# Designing a minibinder against TsaE

The target is the bacterial tRNA threonylcarbamoyladenosine biosynthesis protein TsaE.

Target sequence: MRVFSSSEEETLKIGELIGRNLRGAEVICLIGPLGAGKTTLIRGIAKGMGLLEGYQVRSPTFTLINEYPTEKGLLIHADLYRVKELDLEEFMGRGVLVVEWGEGLQVCTCTIRIEIWQEGRVLDFSECEELATALSYGKAC

Starting binder: QQQELKEFFKEEFEKFKKEHGDNVDEVIIKLSRLYLKMARKATPEEREKYEEFVEEAVEELLEEEER

Structure prediction before any mutation:
């Protein structure tokens, strides 16, 4: 399933729908170029999971990993751009793990590819069939 | 107490640099782990300060690596 997003606001809403459908232990790998909207999608996911007051999702470019409390449990946001071989095993089972730049990671249970297309973005859920099914009940392209 | 934690963070950062020398990635990994330990006990406001400490440290390391 491929989903078109025409704006940053739509990307946030797609993320929110994803977050509402998570069970609490998924490993979501986000693949796309700089500026594709990976962190925007994760902000939406955090909102859909019920991010607690006072927390803001920021790219963990320098911290490598940020942890966020949500109503659905812990959201763990990792960025592998700088340190490709960061060990993520200790985070498995502690919450939802979302990995930016996680191409080819064996731990991914779901991979979402984001492409820049014309004036928007295309989010490809072909490697994320469980979420693709859930999203077709909530919103279609 | 926040000023004491800031000084602790700076001391650990210099220690990591001495221990790992030119292995910038290993220093960043150590900073990441220290940050997580501190952040888990922190308010959202304190966490933002700790993120700034890590960002400054990593920027310094990357500048040194690119010389």
């Amino acid at each position: 399933m491929r989903v078109f997003s025409s704006s940053e606001e739509e990307t946030l809403k797609i993320g929110e729908l994803i977050g509402r459908n998570l069970r609490g232990a998924e490993v979501i790998c986000l693949i796309g170029p700089l500026g594709a909207g990976k962190t925007t999608l994760i902000r939406g996911i955090a909102k859909g999971m019920g991010l607690l007051e006072g927390y803001q999702v920021r790219s963990p470019t320098f911290t490598l990993i940020n942890e966020y409390p949500t109503e659905k449990g812990l959201l763990i946001h990792a960025d592998l751009y700088r340190v490709k071989e960061l060990d993520l095993e200790e985070f498995m089972g502690r919450g939802v793990l979302v990995v930016e730049w996680g191409e080819g990671l064996q731990v991914c249970t779901c991979t979402i590819r984001i492409e820049i297309w014309q004036e928007g973005r295309v989010l490809d859920f072909s490697e994320c069939e469980e979420l693709a099914t859930a999203l077709s009940y909530g919103k279609a392209c | 107490q926040q000023q004491e934690l800031k000084e602790f963070f700076k001391e650990e950062f210099e220690k990591f640099k001495k221990e790992h020398g030119d292995n910038v990635d290993e220093v960043i990994i150590k900073l990441s782990r220290l940050y997580l330990k501190m952040a888990r006990k922190a308010t959202p406001e304190e966490r933002e300060k700790y993120e700034e400490f890590v960002e400054e440290a990593v920027e310094e390391l990357l500048e040194e690596e690119e010389r």

Every structure and outcome here is computed, and none comes from a measurement.

## Step 1: D25->Y/I28->L/R40->A

These swaps are predicted to make the binder bind far worse. In the starting design, D25 and R40 on helix 2 form salt bridges with target R82 and E67, and I28 rests against target L64 and R82. Removing both charges may be costly, but the variant cannot be placed reliably enough to tell.

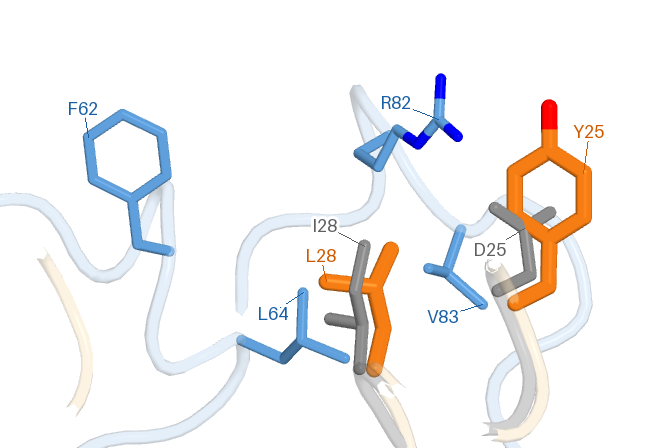
D25->Y/I28->L overlaid on the earlier pose near target L64, R82 and V83, with old side chains gray, new ones orange and target residues blue. Dashes in these pictures mark polar contacts in a single prediction; the text goes by what most predictions agree on, which may be fewer bonds.

## Step 2: D25->I/R33->Y

Predicted binding with this pair worsens. I25 and Y33 retain nonpolar contacts with target V83 and F91, respectively. Gone are the salt bridges to target R82 and E90 and the hydrogen bond to its D87 backbone, which plausibly explains the drop.

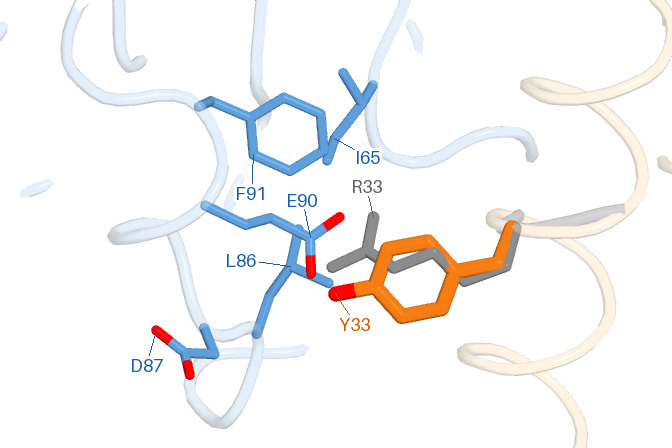
R33->Y beside target D87, E90 and F91.

## Step 3: E48->R/E51->L

With these helix 3 swaps in place, the binder is expected to underperform the parent sequence, still the starting design. L51 reaches target T63 but gives up the salt bridge to target R58. R48 only grazes target G54, and its positive charge may be unwelcome so near that arginine.

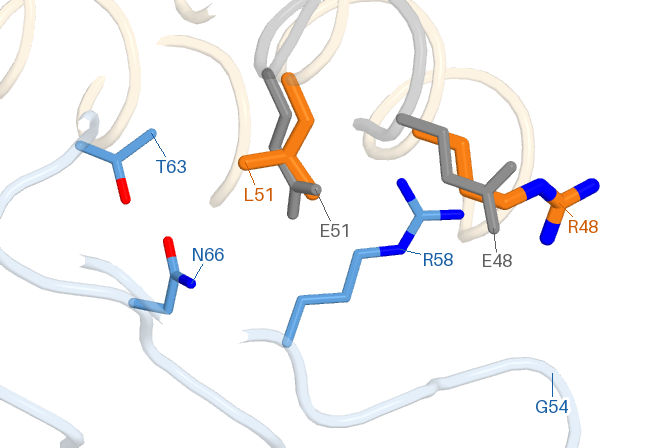
E48->R/E51->L among target G54, R58 and T63.

## Step 4: F16->Y/D25->E/I28->Q/E51->Q

This set is predicted to make the binder bind better, and it becomes the parent sequence. Q28 keeps the contact with target L64 and adds hydrogen bonds to the backbone of T61 and F62, something isoleucine's side chain cannot do. Q51 trades its salt bridge for packing against target R58 and T63 and a hydrogen bond to the S59 backbone, while binder E55 picks up R58.

E25 loses the bridge to target R82, and Y16 lies away from the interface. The new hydrogen bonds are a likely benefit, though no swap is isolated.

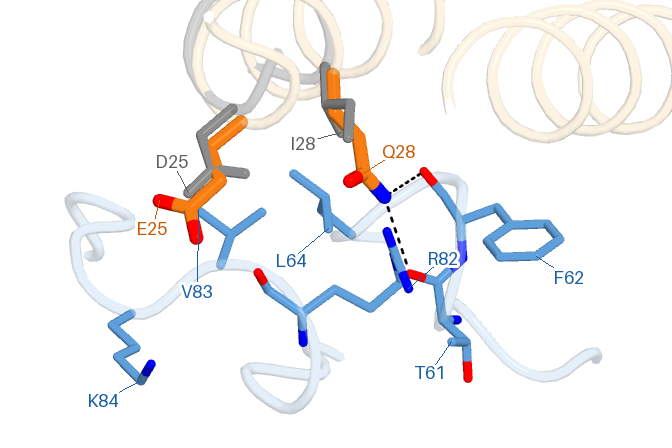
D25->E/I28->Q near target T61, F62, L64 and R82.

## Step 5: Q28->I/R40->F/L62->I

Modelled binding worsens sharply. I28 touches target L64 without the backbone hydrogen bonds, F40 abandons the bridge to target E67, and I62 keeps target R82 but loses F62. Polar contacts disappear at both ends of helix 2, with nothing to replace them.

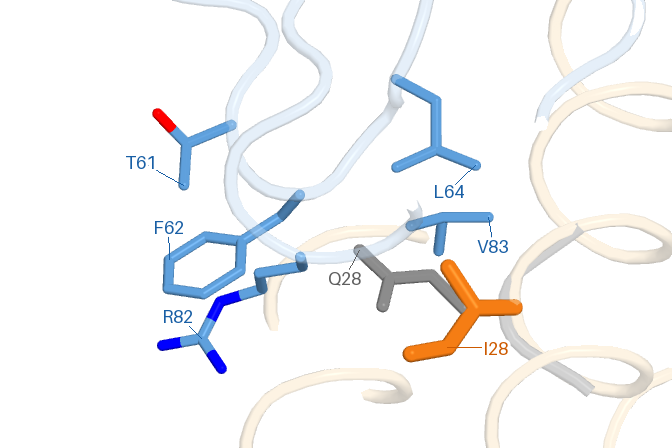
Q28->I beside target T61, F62 and L64.

## Step 6: Y35->L/L36->F/E55->Q

The resulting binder falls far below the parent sequence in the prediction, with no dependable placement. In the parent, Y35 meets target T63, L36 nestles against target I65, E67 and F91, and E55 pairs with target R58. Reshaping the middle of helix 2 may spoil the fit.

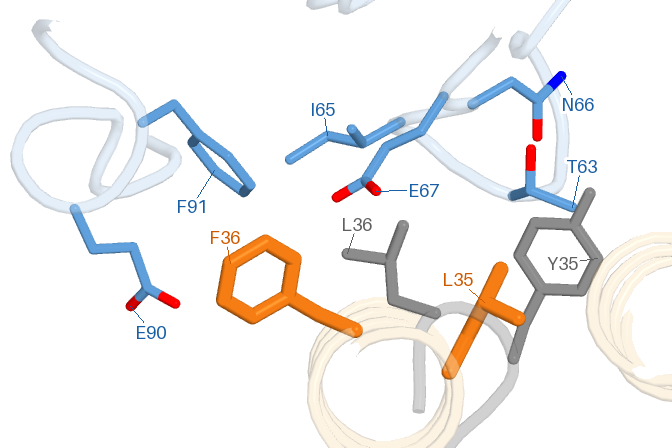
Y35->L/L36->F near target T63, I65, E67 and F91.

## Step 7: E25->D/E48->F

These swaps make no real difference to predicted binding, so the parent sequence stays. D25 settles against target V83, and Q28 gains a hydrogen bond to target R82. F48 lies against target R58 where E48 formed a salt bridge, so gains and losses may cancel.

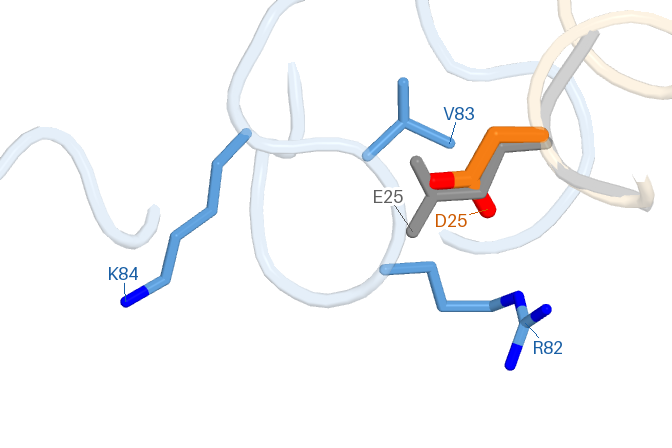
E25->D near target R82, V83 and K84.

## Step 8: R47->M/E52->D/L62->D

Computed binding improves, and these swaps are carried forward. M47 gives up a hydrogen bond to the target's E67 backbone but lies against both Y55 and Y68, aromatic rings that suit a flexible nonpolar chain. D52 bridges to target R58, which E52 hardly reached, while E48 loses its own bridge there.

D62 replaces leucine's packing with a salt bridge to target R82, which Q28 now also hydrogen bonds. Any of these could contribute.

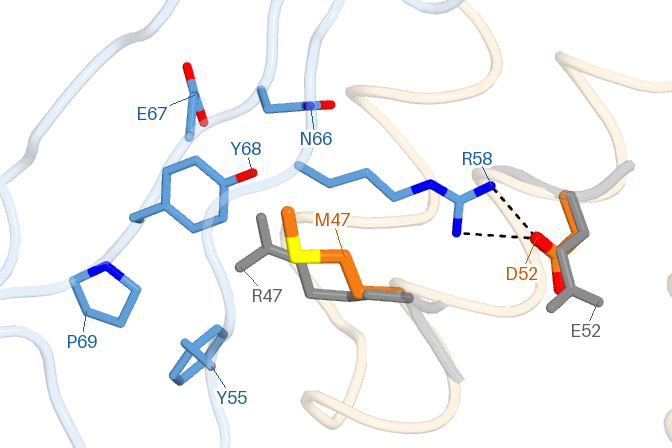
R47->M/E52->D beside target Y55, R58 and Y68.

## Step 9: F8->I/Q28->L/R33->K/D62->E

With these in place, the binder is predicted to trail the parent sequence. L28 touches target R82 and V83 but forfeits glutamine's hydrogen bonds, and K33 loses the bridge to target E90. E62 preserves the pairing with target R82, and position 8 makes no lasting contact either way, so suspicion falls on helix 2.

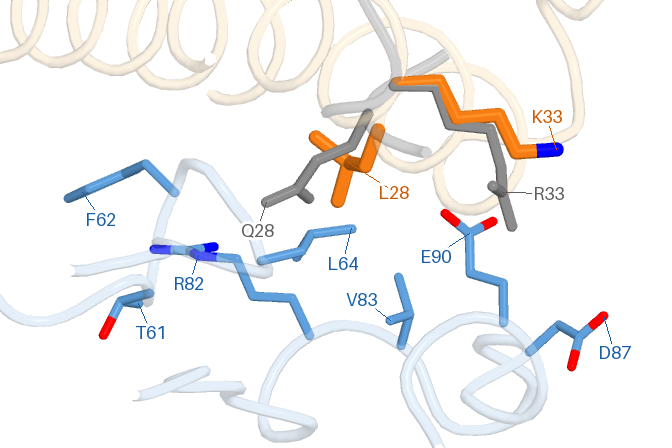
Q28->L/R33->K near target T61, F62, R82 and E90.

## Step 10: Q28->S/L36->S

This pair is expected to make the binder bind worse. S28 only brushes target L64, and S36 only brushes I65 and E67, losing F91. Serine appears too short to replace either the hydrogen bonds or the packing. Binder R33 also lets go of target E90.

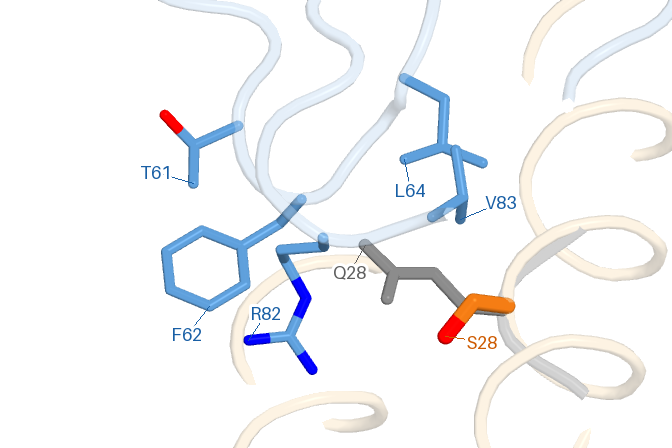
Q28->S facing target T61, F62 and L64.

## Step 11: S32->V/L36->F/R40->Q/V58->I

Predicted binding drops steeply, and no trustworthy pose emerges. Valine cannot reproduce the S32 side chain's hydrogen bond to the target's T63 backbone, and glutamine cannot keep R40's bridges to target E67 and E90. F36 and I58 also add bulk where the parent meets target I65 and F62, respectively. The causes cannot be separated.

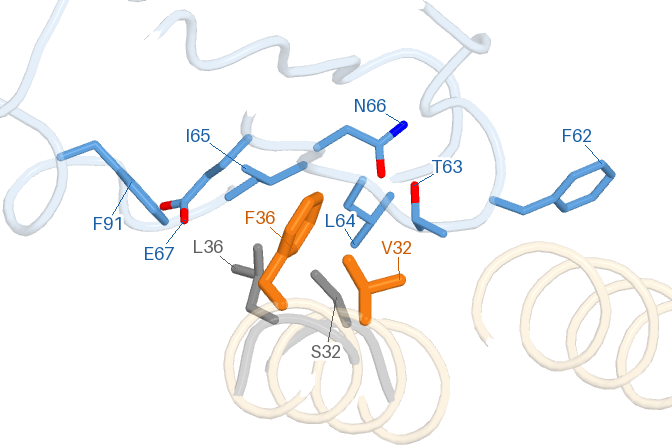
S32->V/L36->F overlaid on the earlier pose near target T63, L64, I65 and F91.

## Step 12: N23->E/R33->K/E46->Q

This variant roughly matches the parent sequence in the prediction and is not kept. Positions 23 and 46 have no stable target contact before or after. K33 again loses target E90, suggesting that this bridge is dispensable and that position 28 mattered more in step 9.

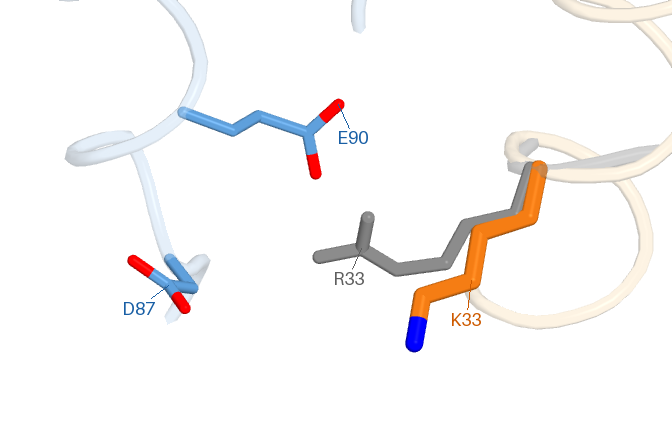
R33->K near target D87 and E90.

## Step 13: Y35->F/E48->Q/Q51->E

These swaps leave predicted binding about the same, and the parent sequence stays. F35 still sits against target T63 and N66, without the hydrogen bond to N66. E51 exchanges hydrogen bonds to target R58 and N66 for a salt bridge to R58, while Q48 makes only glancing contact. The tyrosine hydroxyl seems optional here.

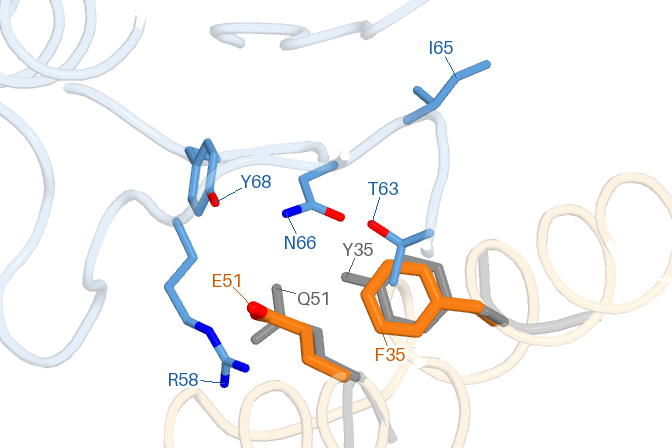
Y35->F/Q51->E among target R58, T63 and N66.

## Step 14: Q1->S/R33->K/M47->P/D62->E

Modelled binding worsens greatly. P47 loses target Y55 and Y68, and proline may distort helix 3, where E48 and Q51 also shed hydrogen bonds. That makes it the main suspect: S1 is off the interface, E62 keeps target R82, and K33, again without E90, was tolerated in step 12.

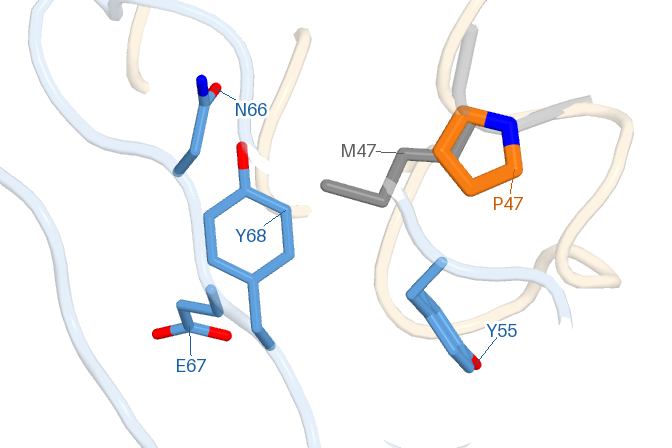
M47->P beside target Y55 and Y68.

## Step 15: Q28->E/M47->R/Q51->E

With this trio, the binder is computed to underperform the parent sequence. E28 bridges to target R82 but loses the T61 and F62 backbone, probably because a carboxylate cannot donate hydrogen bonds as an amide does. R47 regains the target's E67 backbone and loses Y68. E51 pairs with target R58, as in step 13, while E48 and E55 lose their bonds to it.

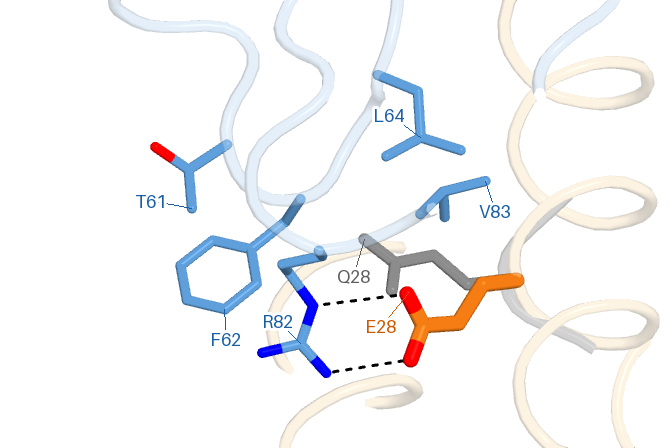
Q28->E near target T61, F62 and R82.

## Step 16: L5->A/E55->K

These swaps are predicted to make the binder bind better, giving a new parent sequence. Position 5 stays off the interface. K55 keeps the contact with target F62 but loses the bridge to R58, which D52 still engages. Binder R33, E48 and E59 gain packing against target F91, R58 and F62, respectively, while Q28 loses some against R82. The contacts do not clearly explain the improvement.

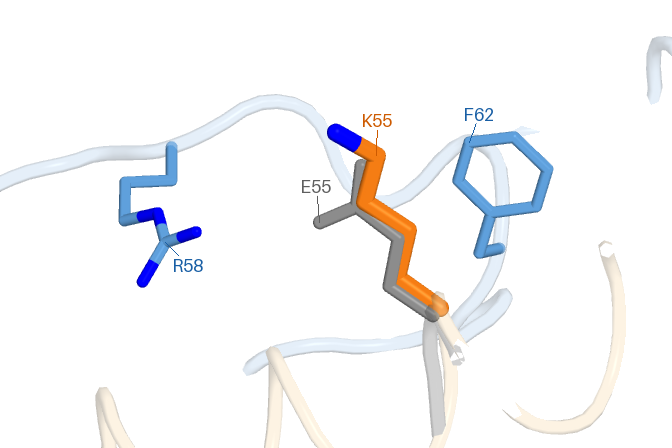
E55->K beside target R58 and F62.

## Step 17: E25->R/Y35->F/L36->F/Q51->Y

Expected binding becomes far worse. R25 exchanges a hydrogen bond to the target's K84 backbone for a bridge to E85. F35 loses target N66, as does Y51, which bonds to the S59 backbone instead. F36 loses target I65, and nearby I29 and R33 shed contacts too. Every variant carrying F36 fares far worse, hinting at a poor fit, though it never appears alone.

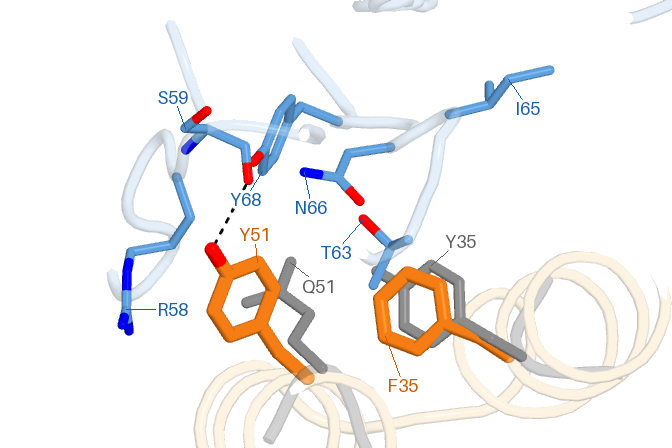
Y35->F/Q51->Y among target R58, S59, T63 and N66.

## What this target wants

The best design comes from step 16 and combines the swaps of steps 4, 8 and 16. It is predicted to bind far better than the start, with a confidently modelled interface.

Final binder: QQQEAKEFFKEEFEKYKKEHGDNVEEVQIKLSRLYLKMARKATPEEMEKYQDFVKEAVEELDEEEER

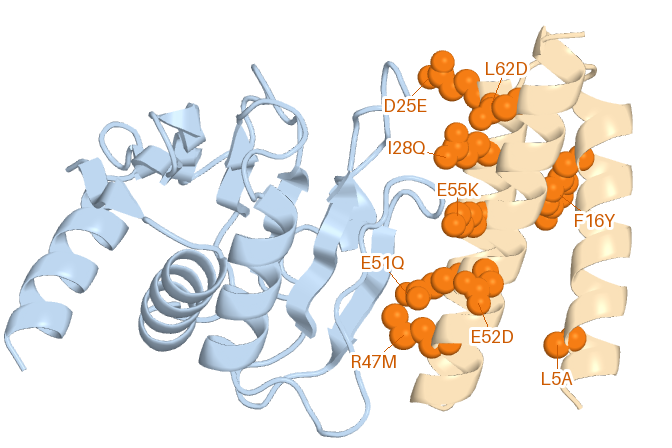
The final complex, with the target pale blue, the binder pale orange and side chains that differ from the start as orange spheres.

On helix 2, the predictions favor glutamine at 28, whose amide reaches the target's T61 and F62 backbone and R82. They also favor keeping small, polar S32 by target T63, an aromatic ring at 35 by N66, leucine at 36 against I65 and F91, and positively charged R40 opposite E67.

On helix 3, they favor nonpolar M47 against target Y55 and Y68, glutamine or glutamate at 51 by R58, and acids at 52 and 62 facing R58 and R82. Binder V54, K55, V58 and E59 surround target F62.

Since the swaps came in groups, the cautions are inferences. The predictions argue against nonpolar, short or acidic replacements for Q28, phenylalanine or serine at 36, removing the charge at 40, and proline at 47.